Researcher: The target is a bacterial quinol monooxygenase, with this sequence: MMRRVKPAMGALTLAAFMLAVGAGRQARALTVPDKPIVRIAEVEIDPAQIEEYKTYLREEIAASVAREPGVLSLSAVAIAGQPASIRLLEVYASDAAYQAHLRTPHFLKYKQGTADMVRSLRLIETEPVMLCAKGGGSYC

The starting minibinder is: MSREERKRESRDLMAYLMELYPRFVDEKEERGLEGDPNELVYEYVKRRIRDPEIRARALRLLRIAGFI

Computed backbone of the complex, before any changes:
Amino acid sequence: MMRRVKPAMGALTLAAFMLAVGAGRQARALTVPDKPIVRIAEVEIDPAQIEEYKTYLREEIAASVAREPGVLSLSAVAIAGQPASIRLLEVYASDAAYQAHLRTPHFLKYKQGTADMVRSLRLIETEPVMLCAKGGGSYC
Amino acid sequence: MSREERKRESRDLMAYLMELYPRFVDEKEERGLEGDPNELVYEYVKRRIRDPEIRARALRLLRIAGFI
Repeated sequence: MMRRVKPAMGALTLAAFMLAVGAGRQARALTVPDKPIVRIAEVEIDPAQIEEYKTYLREEIAASVAREPGVLSLSAVAIAGQPASIRLLEVYASDAAYQAHLRTPHFLKYKQGTADMVRSLRLIETEPVMLCAKGGGSYC
Repeated sequence: MSREERKRESRDLMAYLMELYPRFVDEKEERGLEGDPNELVYEYVKRRIRDPEIRARALRLLRIAGFI
């Protein structure tokens, strides 16, 4: 399943709306305080276009990490022996940081340029266990 | 249709969709639309893109871009 699901729960939103005068305000306040977004992306690429796709991907990752303080880490690998199967671990400082990322010119260039190269995308929401790297990390 | 022409069509459609999606988000917020965000996007796209073939391609592109 290739669906991105936001952690906005419709039933919770309705319950907040129904629970109190001002439930709508609490439902908007249930846009919880910013917390990290950690995702695994599973991308399947047209085998005929793998090298061109990787050129776009490298440019997007480099620009994102260099220019966006809210992009804490973007790591991409190809599964050994399966060069068209790309896996990413993505770490954003907050939902706001993620939303800002979606509007950047480098993200837009990447999505537009690779529109005919991606056969499928699956975004997997995660709960981090530990995110460590030499030089430190927020969740180490 | 040539391979290069198909690539350009996909890039152009994606560019259109990336302009369209923020407008959907704004409308959803302004009107207080509730429900499954993916169903709301689907209905919005259906209103804006009437040709069934182009619509199916648009929805596929939104899915592989991670918007639905």

Modeller: Every structure and binding effect here is computed, and none is measured.

Researcher: What does F67Y do to the binder?

Modeller: It ranks lower than the start, which remains the baseline. F67, in a binder loop, rests against the target's L102 and F107. With tyrosine there is no reliable pose, so I can only suggest that the added hydroxyl suits this greasy patch poorly.

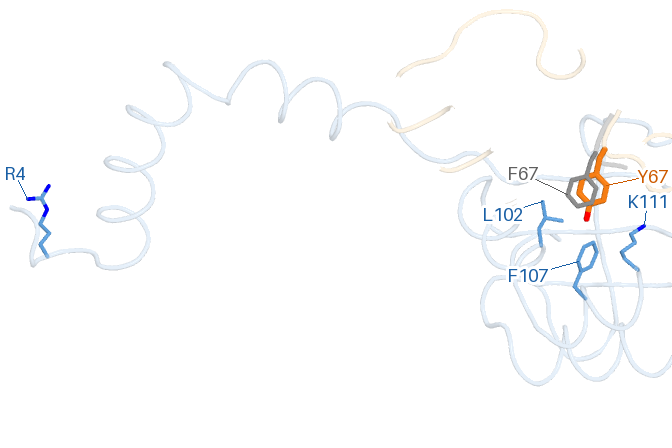
F67Y, with the old side chain gray, the new one orange, and target residues R4, L102, F107 and K111 blue. In every panel, a dashed line is a polar contact in that particular model; a bond that most other predictions lack is treated as absent in the text.

Researcher: And A65Q, in helix 3?

Modeller: That swap is expected to help, and it becomes the baseline. Alanine only leans on the target's K111, whereas the longer, polar glutamine hydrogen-bonds to it and reaches the target's V118. The pose shifts too: binder I64 now meets the target's R119 and forms a backbone-to-backbone hydrogen bond with L121. The benefit may come from both positions.

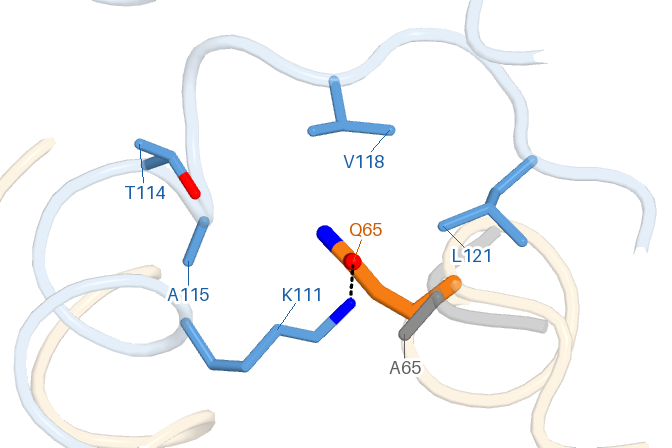
A65Q beside target residues K111, T114, A115, V118 and L121, with the old binder laid onto the new pose.

Researcher: What about L61W on the same helix?

Modeller: It ranks far lower. In the baseline, L61 just grazes the target's A115, and the tryptophan design cannot be placed with confidence. There may be too little room for so large a ring.

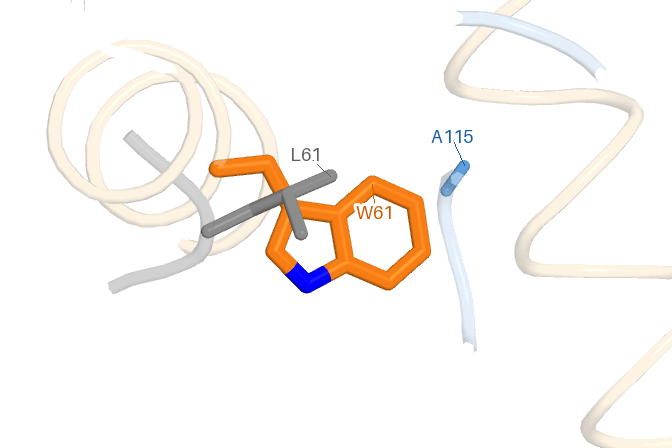
L61W near the target's A115.

Researcher: How does R63W fare?

Modeller: This is expected to hurt badly. R63 makes only glancing contact with the target's L121, and the swap leaves no trustworthy pose. Losing so faint a contact hardly explains so large a drop.

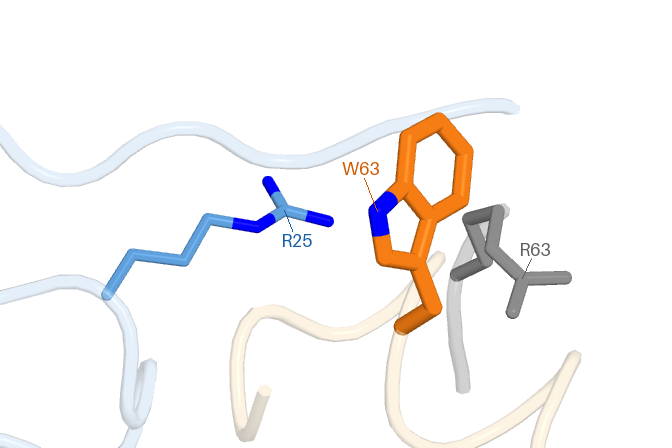
R63W near the target's R25.

Researcher: What happens with I64L?

Modeller: The design ranks lower. I64 lies against the target's V118 and R119 while its backbone bonds to L121, all in or beside a strand. With leucine the pose becomes uncertain. The two side chains are the same size, but isoleucine branches closer to the backbone, so shape probably matters.

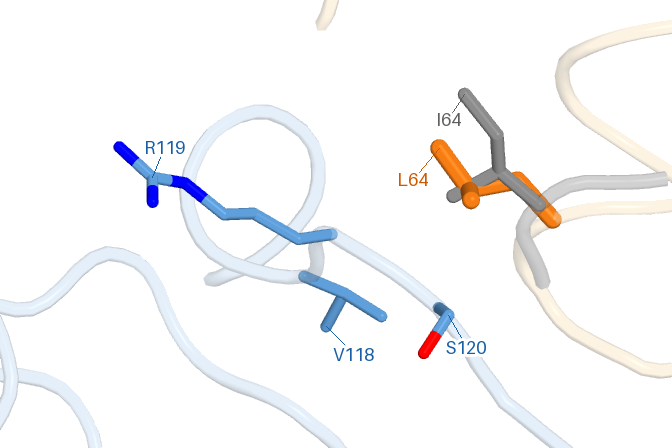
I64L beside target residues V118, R119 and S120.

Researcher: Over in helix 1, what does P22F do?

Modeller: It ranks far higher and joins A65Q in the baseline. Proline contacts only the target's R103, while phenylalanine also covers L102 and L108. A broad hydrophobic side chain plausibly suits those leucines, and removing proline may also steady the helix.

As the pose adjusts, binder K7 gains a hydrogen bond to the target's Q49 and a salt bridge to D116. Some contacts go: binder R11's hydrogen bond to the backbone of target G113, binder M18's contact with target F107, and binder Q65's with target V118.

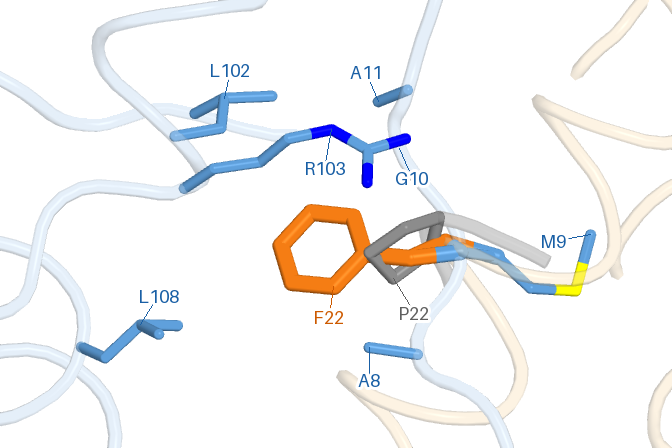
P22F beside target residues including L102, R103 and L108, with the old binder laid onto the new pose.

Researcher: And V25K, a turn further along?

Modeller: It ranks about level, so the baseline keeps valine. V25 brushes the target's Q99, and lysine, in a shifted pose, brushes Q99 and R103. Neither engages firmly, which may be why the added charge matters little.

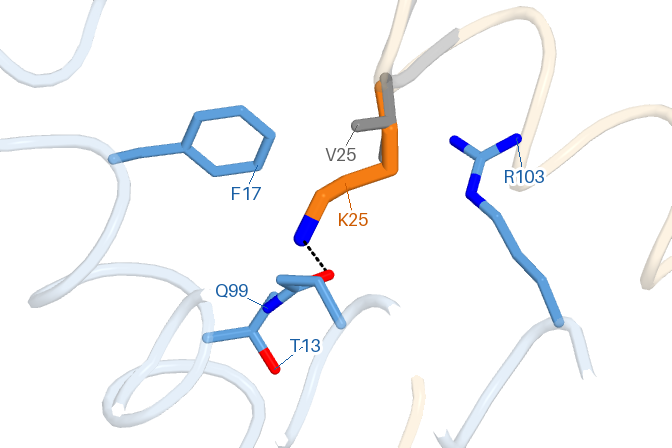
V25K near target residues T13, F17, Q99 and R103, with the old binder laid onto the new pose.

Researcher: What if position 22 changes again, with F22M?

Modeller: The ranking is essentially unchanged, and F22 stays. Methionine holds the target's L102 and R103 but misses L108, while a shift returns binder Q65 to target V118. An aromatic ring therefore seems optional. Both residues are sizeable, hydrophobic and more comfortable in a helix than proline.

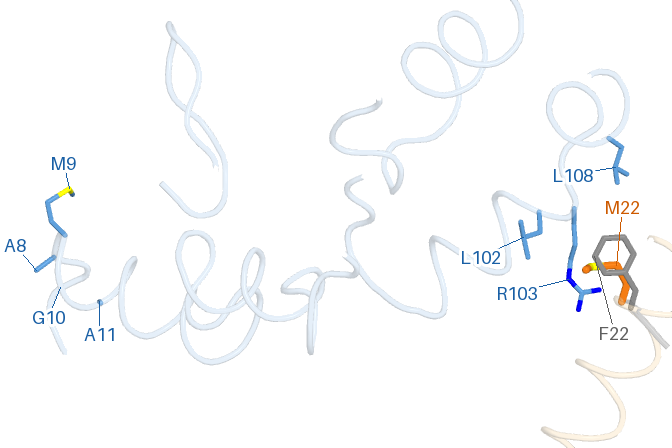
F22M beside target residues including L102, R103 and L108.

Researcher: How does M14Y compare?

Modeller: It is expected to hurt. M14 nestles against the target's K111, Q112 and A115. Tyrosine keeps K111 and A115 but loses Q112, and the binder adopts a different pose. Flexible methionine probably follows this helical surface better than a rigid ring can.

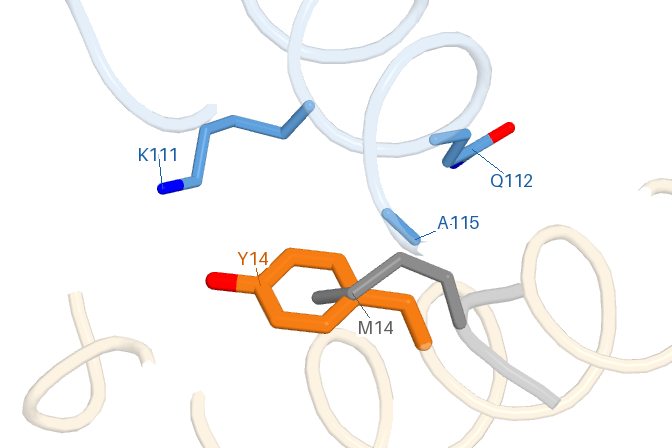
M14Y beside target residues K111, Q112 and A115, with the old binder laid onto the new pose.

Researcher: What about reversing a charge with K7E?

Modeller: That ranks lower. K7 forms salt bridges with the target's E52 and D116, lies along D116 and hydrogen-bonds to Q49. Glutamate gives up these interactions and, in a shifted pose, puts a negative charge near D116. This acidic patch appears to prefer a positive partner.

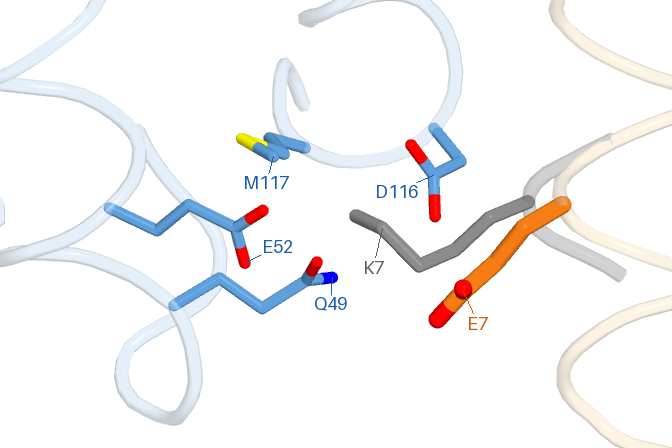
K7E beside target residues Q49, E52, D116 and M117.

Researcher: And E19P?

Modeller: The swap is expected to hurt. Neither residue has a lasting contact with the target, but the pose moves. Binder K7 loses its hydrogen bond to target Q49 and its salt bridge to D116, and binder M14 loses target K111. Proline lacks the backbone NH that a helix uses for hydrogen bonding, so it may distort helix 1 and displace those residues.

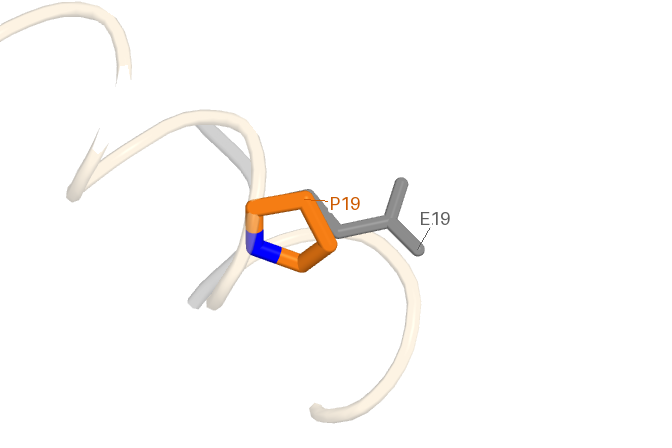
E19P, with the old binder laid onto the new pose and no target residue close enough to draw.

Researcher: Does D26E change anything?

Modeller: It ranks alongside the baseline and is not kept. Both acids form a salt bridge with the target's R103, so the extra length seems to be tolerated. The pose shifts and binder Q65 regains target V118, with no clear benefit.

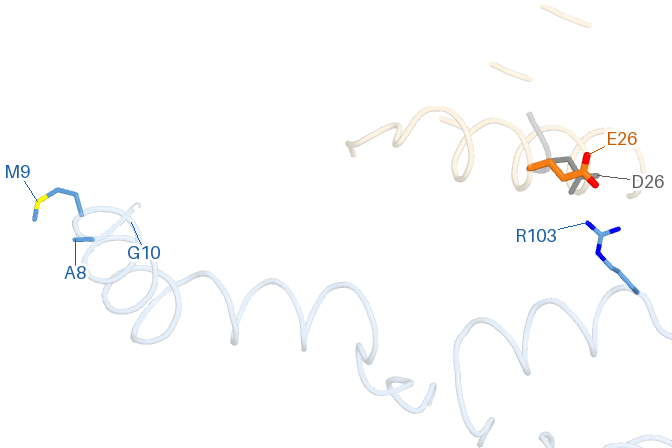
D26E beside target residues A8, M9, G10 and R103.

Researcher: What comes of Y16H?

Modeller: It is expected neither to help nor to hurt, so Y16 stays. Neither ring touches the target consistently, which fits the flat result. In the shifted pose, binder Y21 meets target L102 and binder Q65 meets target V118, without lifting the ranking.

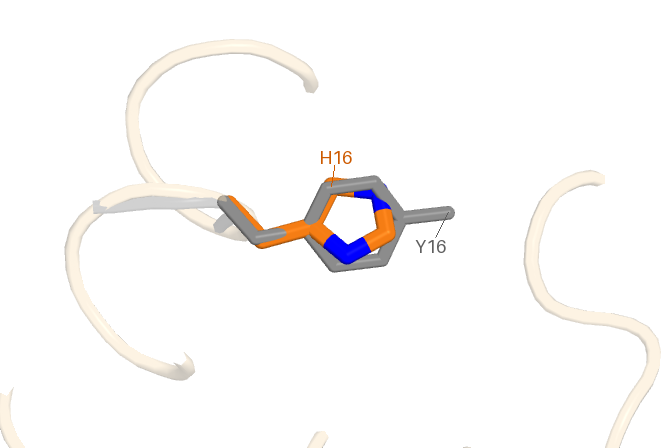
Y16H, with the old binder laid onto the new pose and no target residue close enough to draw.

Researcher: Back at position 7, how does K7I do?

Modeller: It ranks below the baseline. Isoleucine cannot reproduce lysine's bonds to the target's Q49, E52 and D116, and finds no stable contact of its own. Binder Y21 picks up target L102 as the pose moves, but that does not compensate. Since a neutral residue also falls short, the trouble with glutamate was probably more than repulsion: lysine itself seems to contribute.

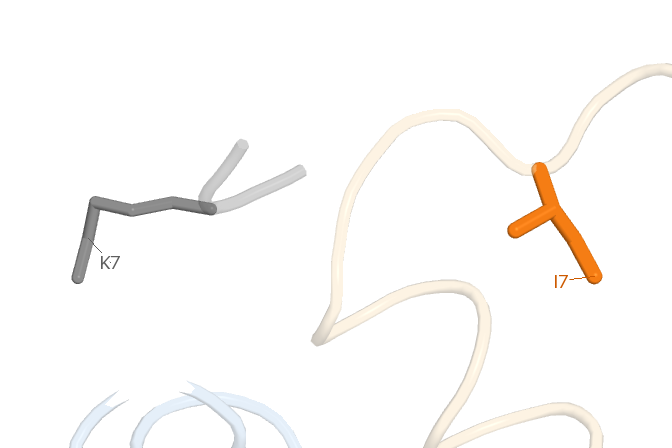
K7I, with the old binder laid onto the new pose and no target residue close enough to draw.

Researcher: And R3I, near the start of that helix?

Modeller: The design ranks about the same, and R3 is retained. Arginine's salt bridge to the target's E52 disappears, and isoleucine makes no persistent contact. Meanwhile the pose shifts, bringing binder Y21, Q65 and F67 against target L102, V118 and K111, respectively. Those gains may offset the loss, or the bridge may matter little because binder K7 also pairs with E52 in the baseline.

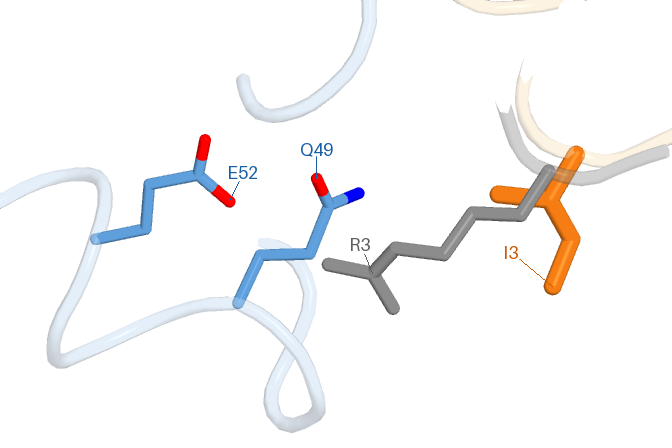
R3I near target residues Q49 and E52.

Researcher: What about N38D, in helix 2?

Modeller: No real change is expected, and the baseline stands. Asparagine only skims the target's T13, and aspartate has no regular partner, so this position looks peripheral. A shift again brings binder Q65 onto target V118.

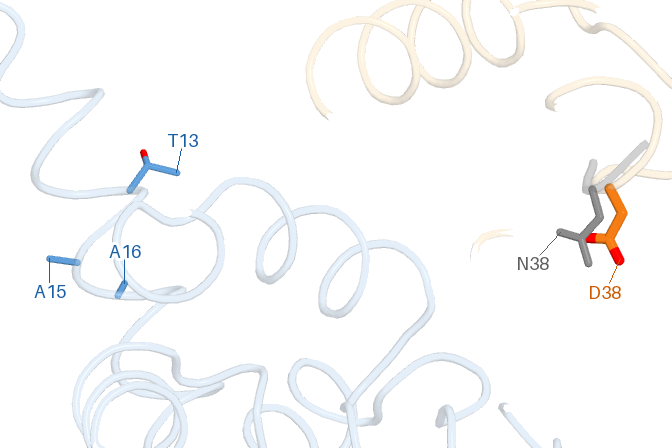
N38D near target residues T13, A15 and A16.

Researcher: How does I64V fare?

Modeller: It ranks higher and becomes the baseline. Valine preserves isoleucine's contacts with the target's V118 and R119, and the backbone hydrogen bond to L121. The pose shifts, and binder Y21 now hydrogen-bonds to target Q99 and rests on L102. Valine shares the early branch that leucine lacks, and being smaller may let the binder settle better. The unchanged contacts at position 64 do not explain the gain on their own.

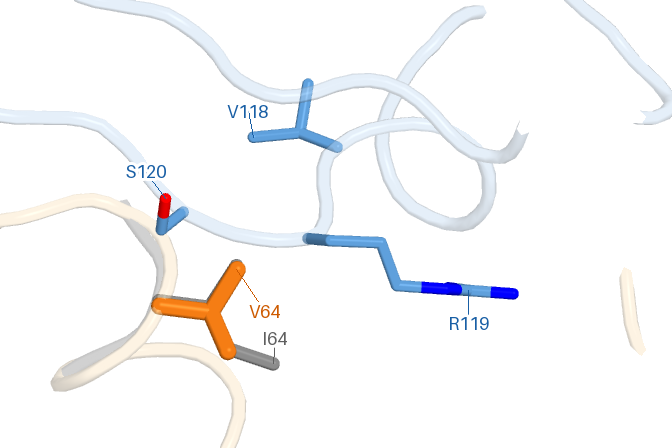
I64V beside target residues V118, R119 and S120, with the old binder laid onto the new pose.

Researcher: Which design is best overall?

Modeller: The one carrying A65Q, P22F and I64V. It ranks far above the start, and its interface is predicted with confidence. Its sequence is: MSREERKRESRDLMAYLMELYFRFVDEKEERGLEGDPNELVYEYVKRRIRDPEIRARALRLLRVQGFI

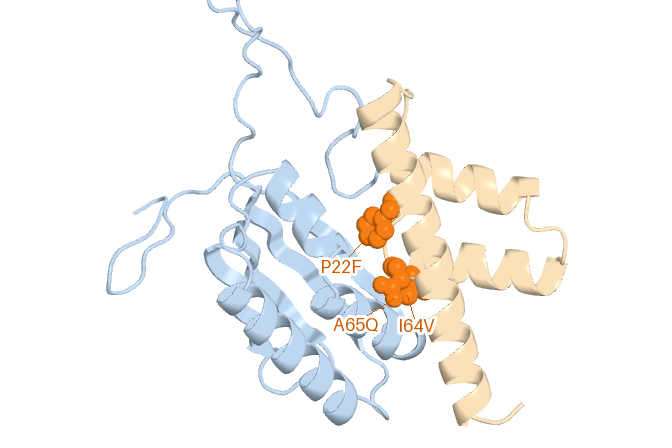
The whole final complex, with the target pale blue, the binder pale orange, and side chains that differ from the start as orange spheres.

Researcher: So what does this target want from a binder?

Modeller: The predictions favor an interface carried by binder helices 1 and 3. On helix 1, they favor lysine at 7 for the target's Q49, E52 and D116, and flexible methionine at 14 against K111, Q112 and A115. Position 22 does best with a sizeable hydrophobic side chain, phenylalanine or methionine, over the target's L102 and R103. Either acid at 26 pairs with R103. Binder S10, R11, A15, M18 and Y21 also make contact, though no swap tests them.

On helix 3, they favor a small side chain branched near the backbone at 64, with valine best, beside the target's strand at R119 to L121. At 65 they favor glutamine, which hydrogen-bonds to the target's K111.

The predictions argue against proline at binder positions 19 and 22, glutamate or isoleucine at 7, tyrosine at 14 or 67, tryptophan at 61 or 63, and leucine at 64. Positions 3, 16, 25 and 38 tolerate the swaps tried, but little or no contact with the target does not guarantee that a position is free to change.